The target is ribosomal RNA large subunit methyltransferase H, a bacterial enzyme that methylates 23S rRNA. The site is a patch of helices and adjoining loops that mixes small, nonpolar and charged side chains.

Target sequence: MMKITILTVGKLGRMVEAQLALDYASRATASGRALALGPVDILEVEARKPGKAAEAEVLRPHLEGAYVVACDEHGKAWKSRAFADHLARLRDDGNRRVVFLIGGADGLDPSILAAANETMAFGVQTWPHALARAMLAEQIYRAATILSGSPYHRD

The starting design is an 84-residue minibinder: MYELDIFLSEKGSMSWLKLRFYKDGERIYAKDLEAKNDYKRLKRIGRRFYEKVKRKLKVVSIRVTRFKLNGRKYLVIEVKFKDR

Backbone model:
Amino acid sequence: MMKITILTVGKLGRMVEAQLALDYASRATASGRALALGPVDILEVEARKPGKAAEAEVLRPHLEGAYVVACDEHGKAWKSRAFADHLARLRDDGNRRVVFLIGGADGLDPSILAAANETMAFGVQTWPHALARAMLAEQIYRAATILSGSPYHRD
Amino acid sequence: MYELDIFLSEKGSMSWLKLRFYKDGERIYAKDLEAKNDYKRLKRIGRRFYEKVKRKLKVVSIRVTRFKLNGRKYLVIEVKFKDR
């Protein structure tokens, strides 16, 4: 069983993006159970001081024992089926926990990027971090449907 | 504005160097190296790159961060430069 955590800087409260992300994380958890993928959860952290360095300090403790994927504009953009296959590969490699990192408004600190096992991007465009959280949760759900053969994804 | 990130790390006999160089947020150079029992060589490569850039650009700030994560020791050096 490979646990998946979306670790994000900032609390969204009742924003639509937060509700959408939670819905997809819940659906991904249900769909992934038979695949030994999940549970999928969302963990929010806040730094007491502004800036990437302060955010890195609150992020770093959550990375112990995890395979870390940092969301960064210079990271790899995946097609959905390739992303699904990659998640399965991480599971088959024996990773017990994968953490996907989404930084605050200024992105992720270099010290966090240095410690990441890999980086990924949501294509070439810039996205608000609240929406990125929802997109990531949706792509994880989509990956579970691809791996299970559910008709949600269409090539 | 130019930014140079030097990521050095080691765990056991293995060592890693990552170099990332940016102009106005665009990554214009990247290099990844690893070595067995040769951390000093990777450190020298990082230092030589910094010295090359320093000859052409003016250093604005340097931030050094050290930490350990998953048994791996990290040294992260971030340098900001501007045109001379």

Every structure and effect reported here is predicted, not measured.

The binder meets the site with a β-sheet. Its Asp5, Phe7, Thr65, Phe67, Tyr74, Val76 and Glu78 cover the target helix bearing Pro110, Ser111, Ala114 and Ala115, and its Arg63 forms a salt bridge with target Asp109. Binder Leu69 and Asn70 meet the target from Leu63 to Gly65, while binder Tyr22 and Arg27 lie against target His74. Each variant is compared with the parent sequence, the best design up to that point.

The first variant combines D5E and L69E, and its predicted engagement of the target wanes sharply. In the parent sequence, binder Asp5 rests on target Pro110, and binder Leu69 on target Leu63 and Glu64. The variant cannot be placed reliably on the target. One edit lengthens an acid and the other puts charge into a nonpolar contact, but this pairing cannot separate their effects.

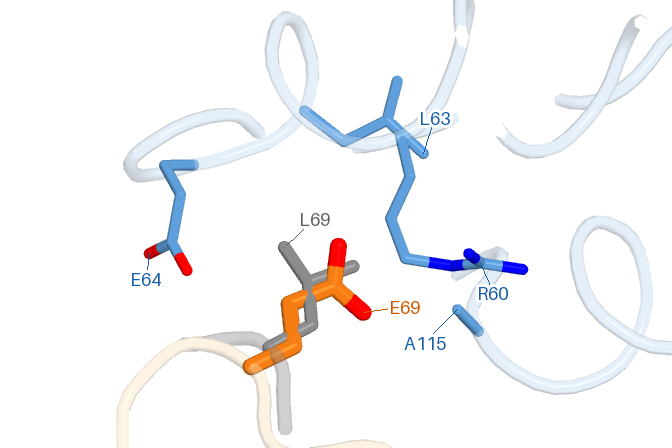
L69E, with the variant laid onto the earlier pose, showing the old side chain in gray, the new in orange, and target Arg60, Leu63, Glu64 and Ala115 in blue. Here and below, any dashes link polar atoms that lie close in one sampled model; a bond that most other predictions lack is treated as absent in the text.

F7I, F67W and Y74M together are a probable wash for predicted binding. Binder Ile7 keeps target Ala114 but loses Pro110, the larger Trp67 adds target Ile112 to Arg60, Ser111 and Ala115, and Met74 still covers target Ala114 and Ala115. Binder Leu69 also reaches that last alanine. These positions seem to accept other hydrophobic shapes, though gains and losses may cancel. The parent sequence stays.

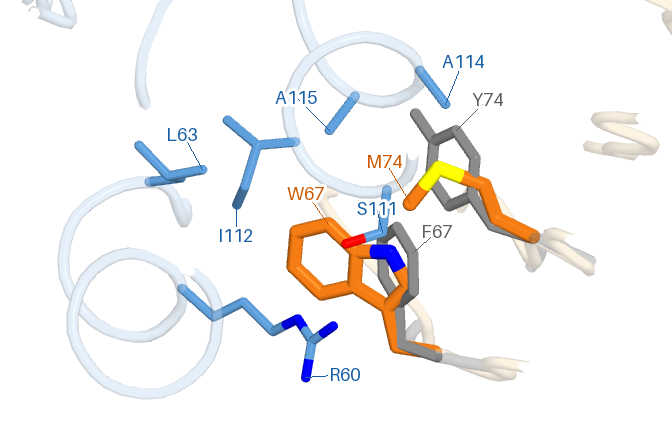
F67W and Y74M beside target Arg60, Leu63, Ser111, Ile112, Ala114 and Ala115.

Under D5E alone, predicted affinity holds steady. Glutamate on the binder's first strand lies against target Pro110 as aspartate does, although binder Tyr22 loses touch with target His74. The edit is not kept, but its neutrality points to L69E as the likely cause of the earlier loss.

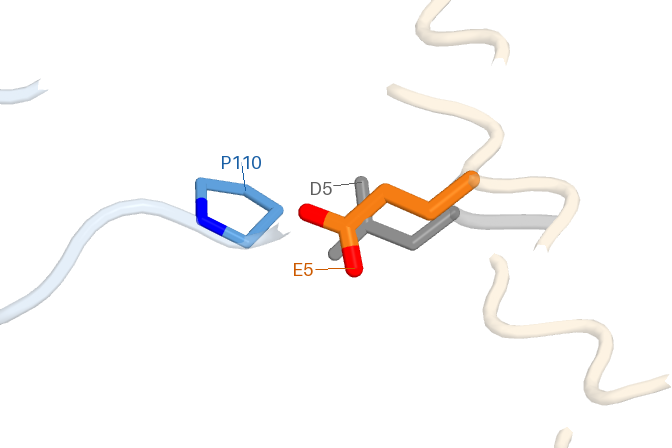
D5E beside target Pro110.

With F7Y and Y74F, modelled engagement intensifies. Binder residue 7 still meets target Pro110 and Ala114, and binder residue 74 still meets target Ala114 and Ala115. In effect, a hydroxyl moves from one ring to another. The alanine methyl groups may prefer the less polar phenylalanine, but the unchanged contacts do not settle which edit helps. Both enter the parent sequence.

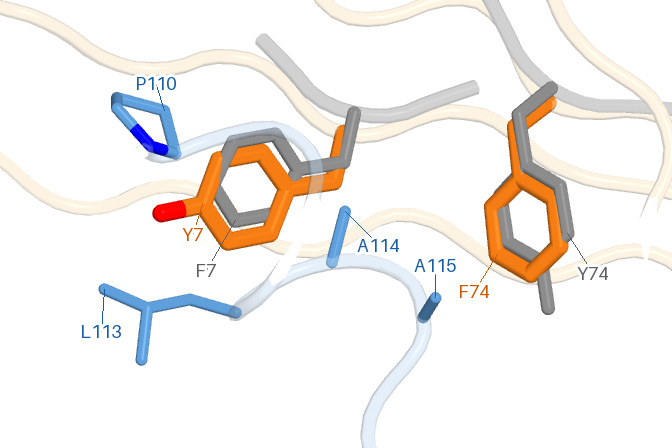
F7Y and Y74F with target Pro110, Leu113, Ala114 and Ala115.

L69E by itself is a probable impairment, and the predicted loss is large. Leucine on the binder's fourth strand nestles against target Leu63 and Glu64, whereas glutamate leaves no dependable binding arrangement. A carboxylate here would probably shed water beside a nonpolar side chain while approaching another negative charge. This edit suffices to reproduce the kind of loss seen in the first variant, and Leu69 stays.

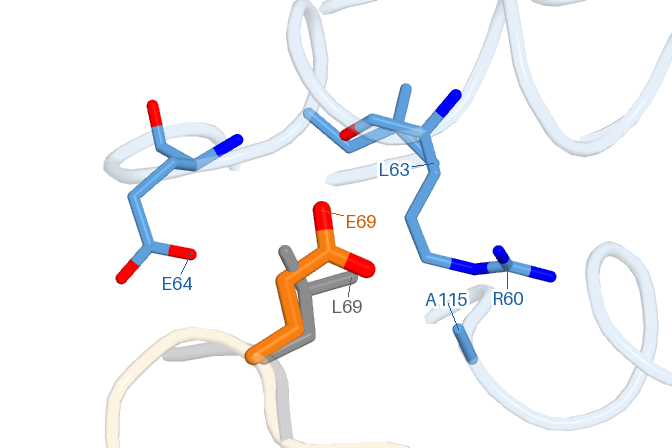
L69E laid onto the earlier pose, near target Arg60, Leu63, Glu64 and Ala115.

Under A30S, computed affinity goes up. Neither alanine nor serine at this position on the binder's third strand makes a lasting contact with the target, so the contacts do not explain the gain. An indirect effect on the sheet is possible. Ser30 is carried forward.

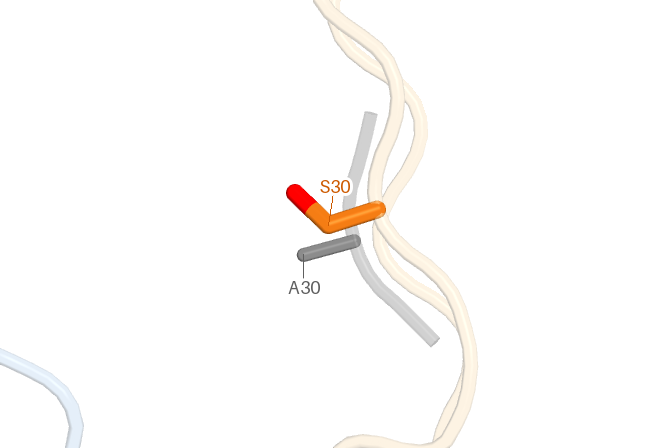
A30S, with no target residue close enough to draw.

Predicted engagement by the K82E variant persists essentially unchanged. Binder residue 82, on the fifth strand, has no regular target partner with either charge, which may be why the reversal matters so little. The parent sequence keeps lysine.

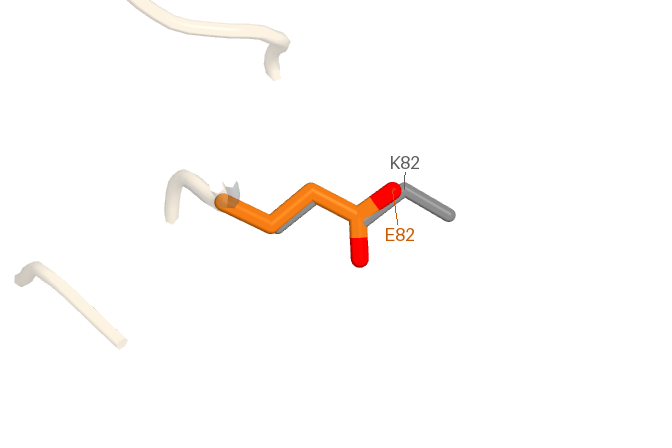
K82E, with no target residue within drawing range.

Pairing Y7E with F74Y brings a probable impairment in modelled binding. Binder Tyr7 by now spans target Pro110, Leu113 and Ala114, and glutamate retains only Ala114. Binder Tyr74 covers the same alanines as Phe74, while binder Asn70 loses a hydrogen bond to the backbone of target Leu63. Losing a broad ring over a nonpolar surface is a plausible cause, though the restored hydroxyl may contribute. Neither edit is kept.

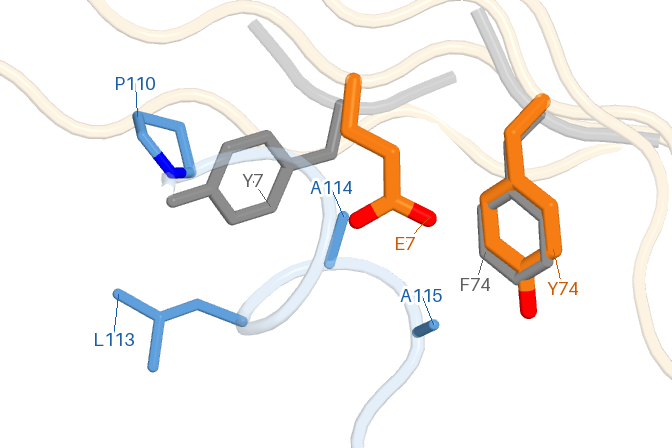
Y7E and F74Y with target Pro110, Leu113, Ala114 and Ala115.

Under R27Y and R63H, expected affinity goes down steeply. Binder Tyr27 lies against target His74 much as arginine does, but binder His63 gives up the salt bridge to target Asp109, and binder Tyr7 slips off target Leu113. Histidine is shorter than arginine and mostly uncharged, making the broken bridge the likelier explanation, although it is not tested alone. Both arginines stay.

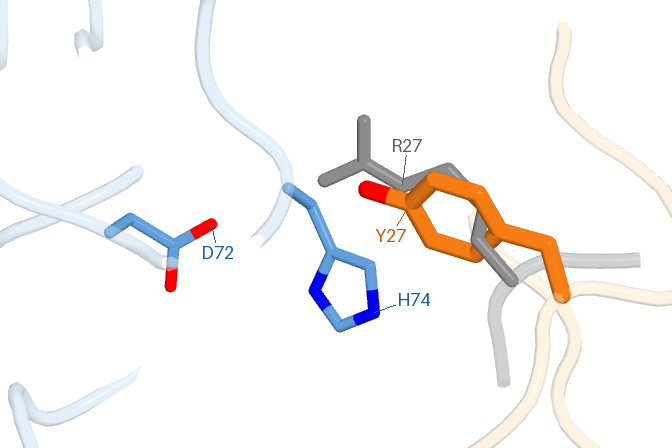
R27Y beside target Asp72 and His74.

For the variant carrying D5A, K18E and F67Y, computed engagement wanes markedly. In the parent sequence, Asp5 touches target Pro110, Lys18 grazes target Ala116, and Phe67 sits among target Arg60, Ser111 and Ala115. No trustworthy placement emerges after the edits. Burying a new hydroxyl or adding an acid near an already acidic site could be costly, but the cause is unresolved, and all three edits are dropped.

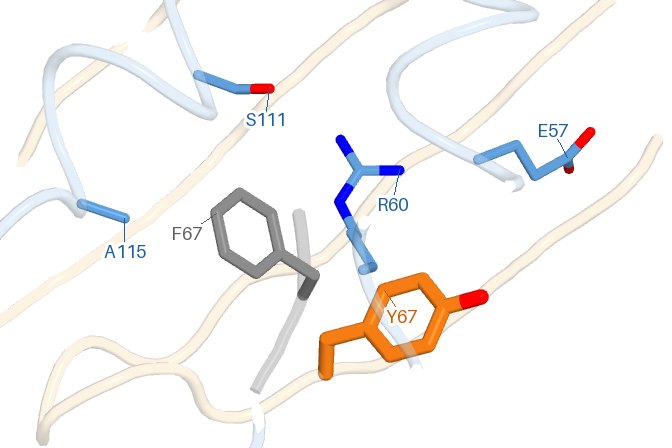
F67Y among target Glu57, Arg60, Ser111 and Ala115.

L69I is predicted to be a severe impairment. Binder Ile69 still touches target Leu63, but trades target Glu64 for Arg60. Isoleucine matches leucine in size and is similarly hydrophobic, yet branches closer to the backbone. Taken with L69E, this suggests that the position needs leucine's shape as well as its nonpolar character. Leucine is retained.

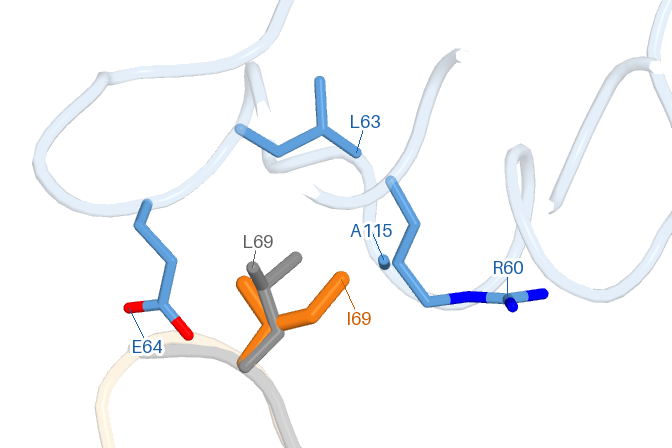
L69I with target Arg60, Leu63, Glu64 and Ala115.

Under D5N, R63E and L69A, predicted affinity falls a long way. The parent sequence uses these positions to meet target Pro110, Asp109, Leu63 and Glu64, and the variant finds no convincing fit. Binder Glu63 would face target Asp109 with a like charge, while binder Ala69 would fill little of leucine's space. Either could be damaging, and the set is discarded.

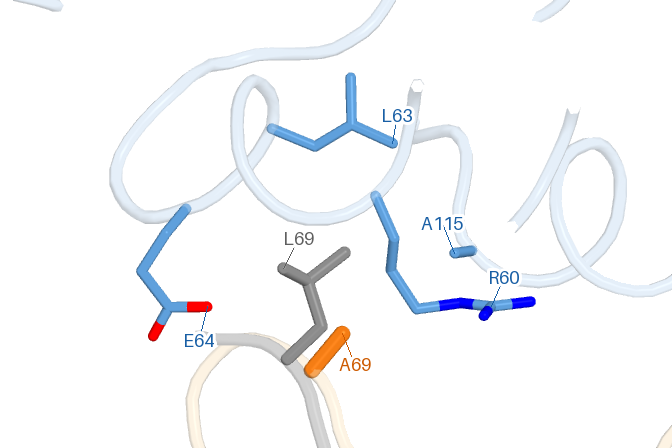
L69A near target Arg60, Leu63, Glu64 and Ala115.

With F67P, L69V and F74A, modelled engagement weakens greatly. The original binder side chains cover a stretch from target Arg60 and Leu63 across to Ala114 and Ala115, and without them the binder's position is uncertain. Every edit removes nonpolar bulk, and proline also takes a backbone hydrogen-bond donor from a strand, so both packing and fold may suffer. The parent sequence stands.

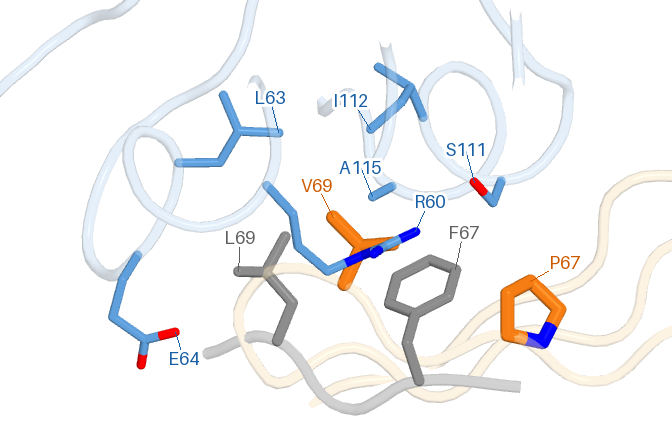
L69V and F67P with target Arg60, Leu63, Glu64, Ser111, Ile112 and Ala115.

R27T with F67G is a probable impairment, computed to be large. Binder Thr27 stays against target His74 and adds a hydrogen bond to it, but Gly67 loses the ring's contacts with target Arg60, Ser111 and Ala115. The interface also shifts: binder Arg20, Leu69 and Asn70 gain contacts, while binder Asp5, Gly25 and Thr65 lose theirs with target Pro110, His74 and Ser111, respectively. The new contacts apparently cannot offset the losses, of which the missing ring is the chief suspect. Neither edit is adopted.

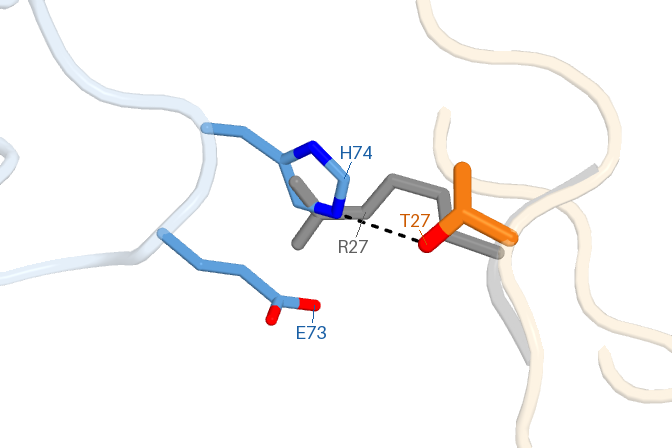
R27T, with the old binder laid onto the new pose, beside target Glu73 and His74.

Under E3K, G25N and R55K, predicted affinity goes up. In a binder loop, Asn25 keeps glycine's backbone hydrogen bond to target His74 and adds a hydrogen bond to target Glu73. Binder residue 3, on the first strand, only brushes target Pro110 before and after, and residue 55, in the binder's helix, has no consistent target partner. The new bond may help, as may exchanging an acid for a base near an acidic surface. All three edits join the parent sequence.

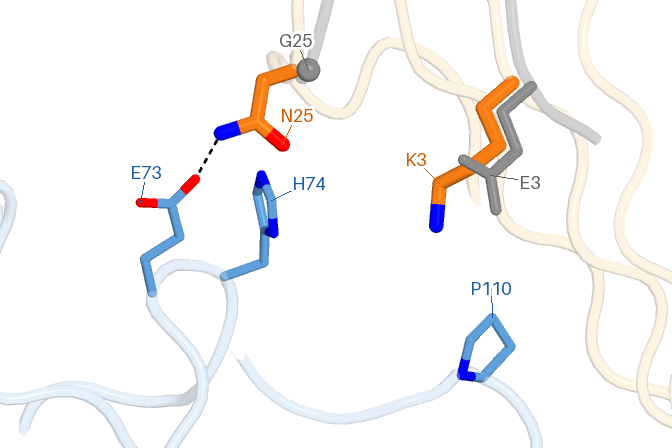
G25N and E3K with target Glu73, His74 and Pro110.

Computed engagement by the K3E and N25Q variant wanes. Binder Gln25, one methylene longer than asparagine, loses the hydrogen bonds to target Glu73 and His74 and merely skims them. Binder Glu3 remains at the fringe of target Pro110, while binder Glu78 comes close to the like charge of target Asp109. Poorer loop geometry and added repulsion are both plausible, and the parent sequence is unchanged.

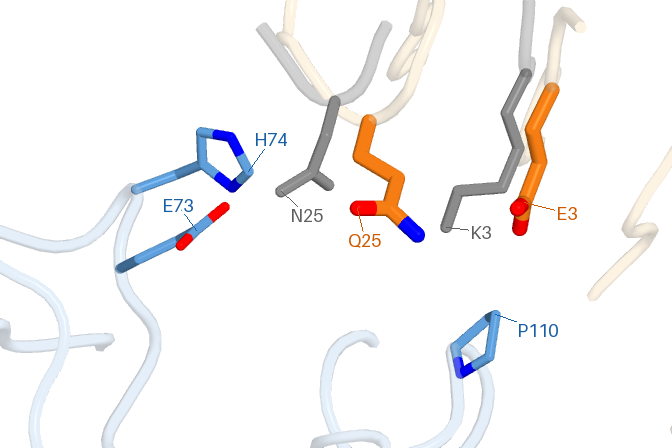
N25Q and K3E with target Glu73, His74 and Pro110.

Y7F, Y22S and N70M amount to a major predicted impairment. In the parent sequence, Tyr7 covers target Pro110, Leu113 and Ala114, Tyr22 leans on target His74, and the loop residue Asn70 hydrogen-bonds to the backbone of target Leu63 and Gly65. The variant has no well-defined position on the target. Methionine cannot replace an amide's hydrogen bonds, nor serine a ring's surface, but their shares of the loss are unknown. None of the edits is kept.

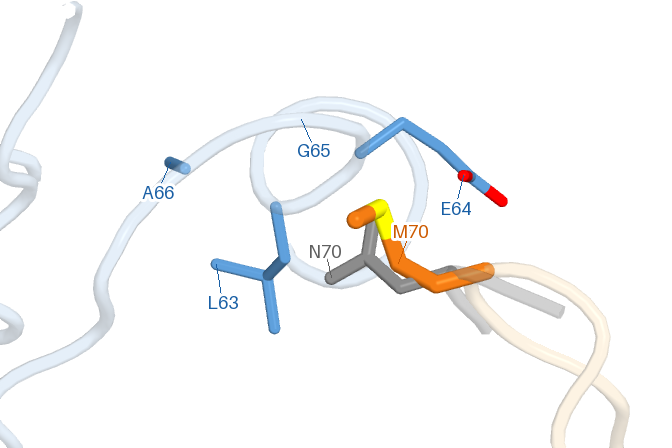
N70M beside target Leu63, Glu64, Gly65 and Ala66.

Under S15A, N25G and S30A, expected affinity holds steady. Binder residues 15 and 30 have no stable target contact in either form. Binder Gly25 loses the hydrogen bond to target Glu73 but keeps the backbone bond to His74. Unless the edits offset one another, the Glu73 bond is dispensable, and so is Ser30 in this background despite its earlier gain. That hints at a role for binder Lys3, which is never tested alone. The parent sequence stays.

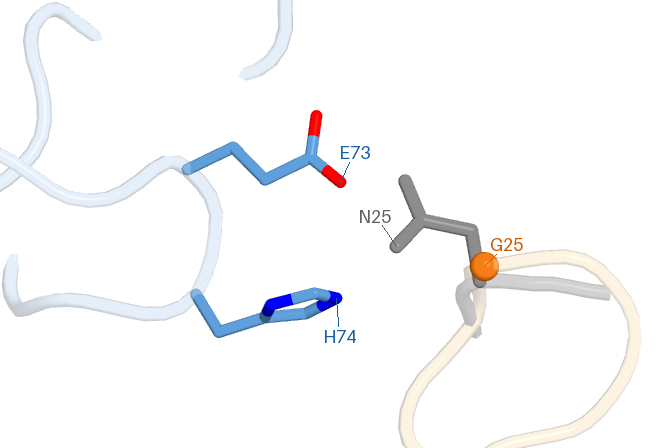
N25G beside target Glu73 and His74.

The best design overall carries E3K, F7Y, G25N, A30S, R55K and Y74F. It is predicted to bind far better than the starting design, and its interface is modelled with confidence.

Final sequence: MYKLDIYLSEKGSMSWLKLRFYKDNERIYSKDLEAKNDYKRLKRIGRRFYEKVKKKLKVVSIRVTRFKLNGRKFLVIEVKFKDR

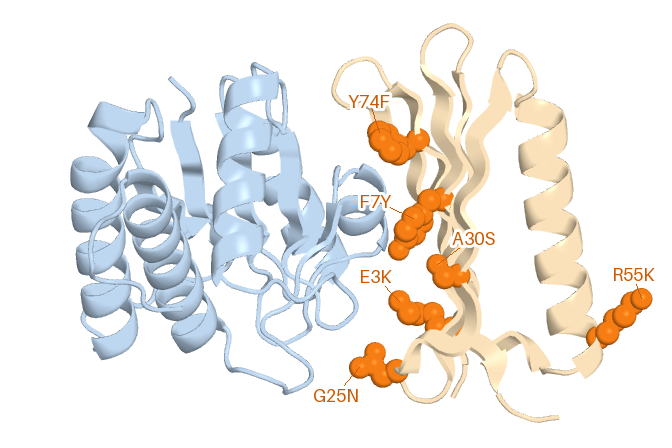
The whole final complex, with the target in pale blue, the binder in pale orange, and side chains that differ from the start as orange spheres.

Against this target, the predictions favor a sheet that lays large hydrophobic side chains over target Leu63 and the helix from Pro110 to Ala115. The clearest preference is for leucine at binder position 69, where even isoleucine is costly. Binder Tyr7, Phe67 and Phe74 are the favored combination around it, though other bulky nonpolar residues can be tolerated.

Around that core, the predictions favor binder Arg63 opposite target Asp109, binder Asn70 against the target backbone from Leu63 to Gly65, and binder Tyr22 and Arg27 beside target His74. Asparagine or glycine at binder position 25 preserves the backbone bond to that histidine, and lysine may suit binder position 3. These preferences come from combined edits and are less certain. What to avoid in the binder is an acid or a β-branched side chain at position 69 and, more tentatively, an acid at 7, glycine or proline at 67, and loss of the positive charge at 63 or the amide at 70.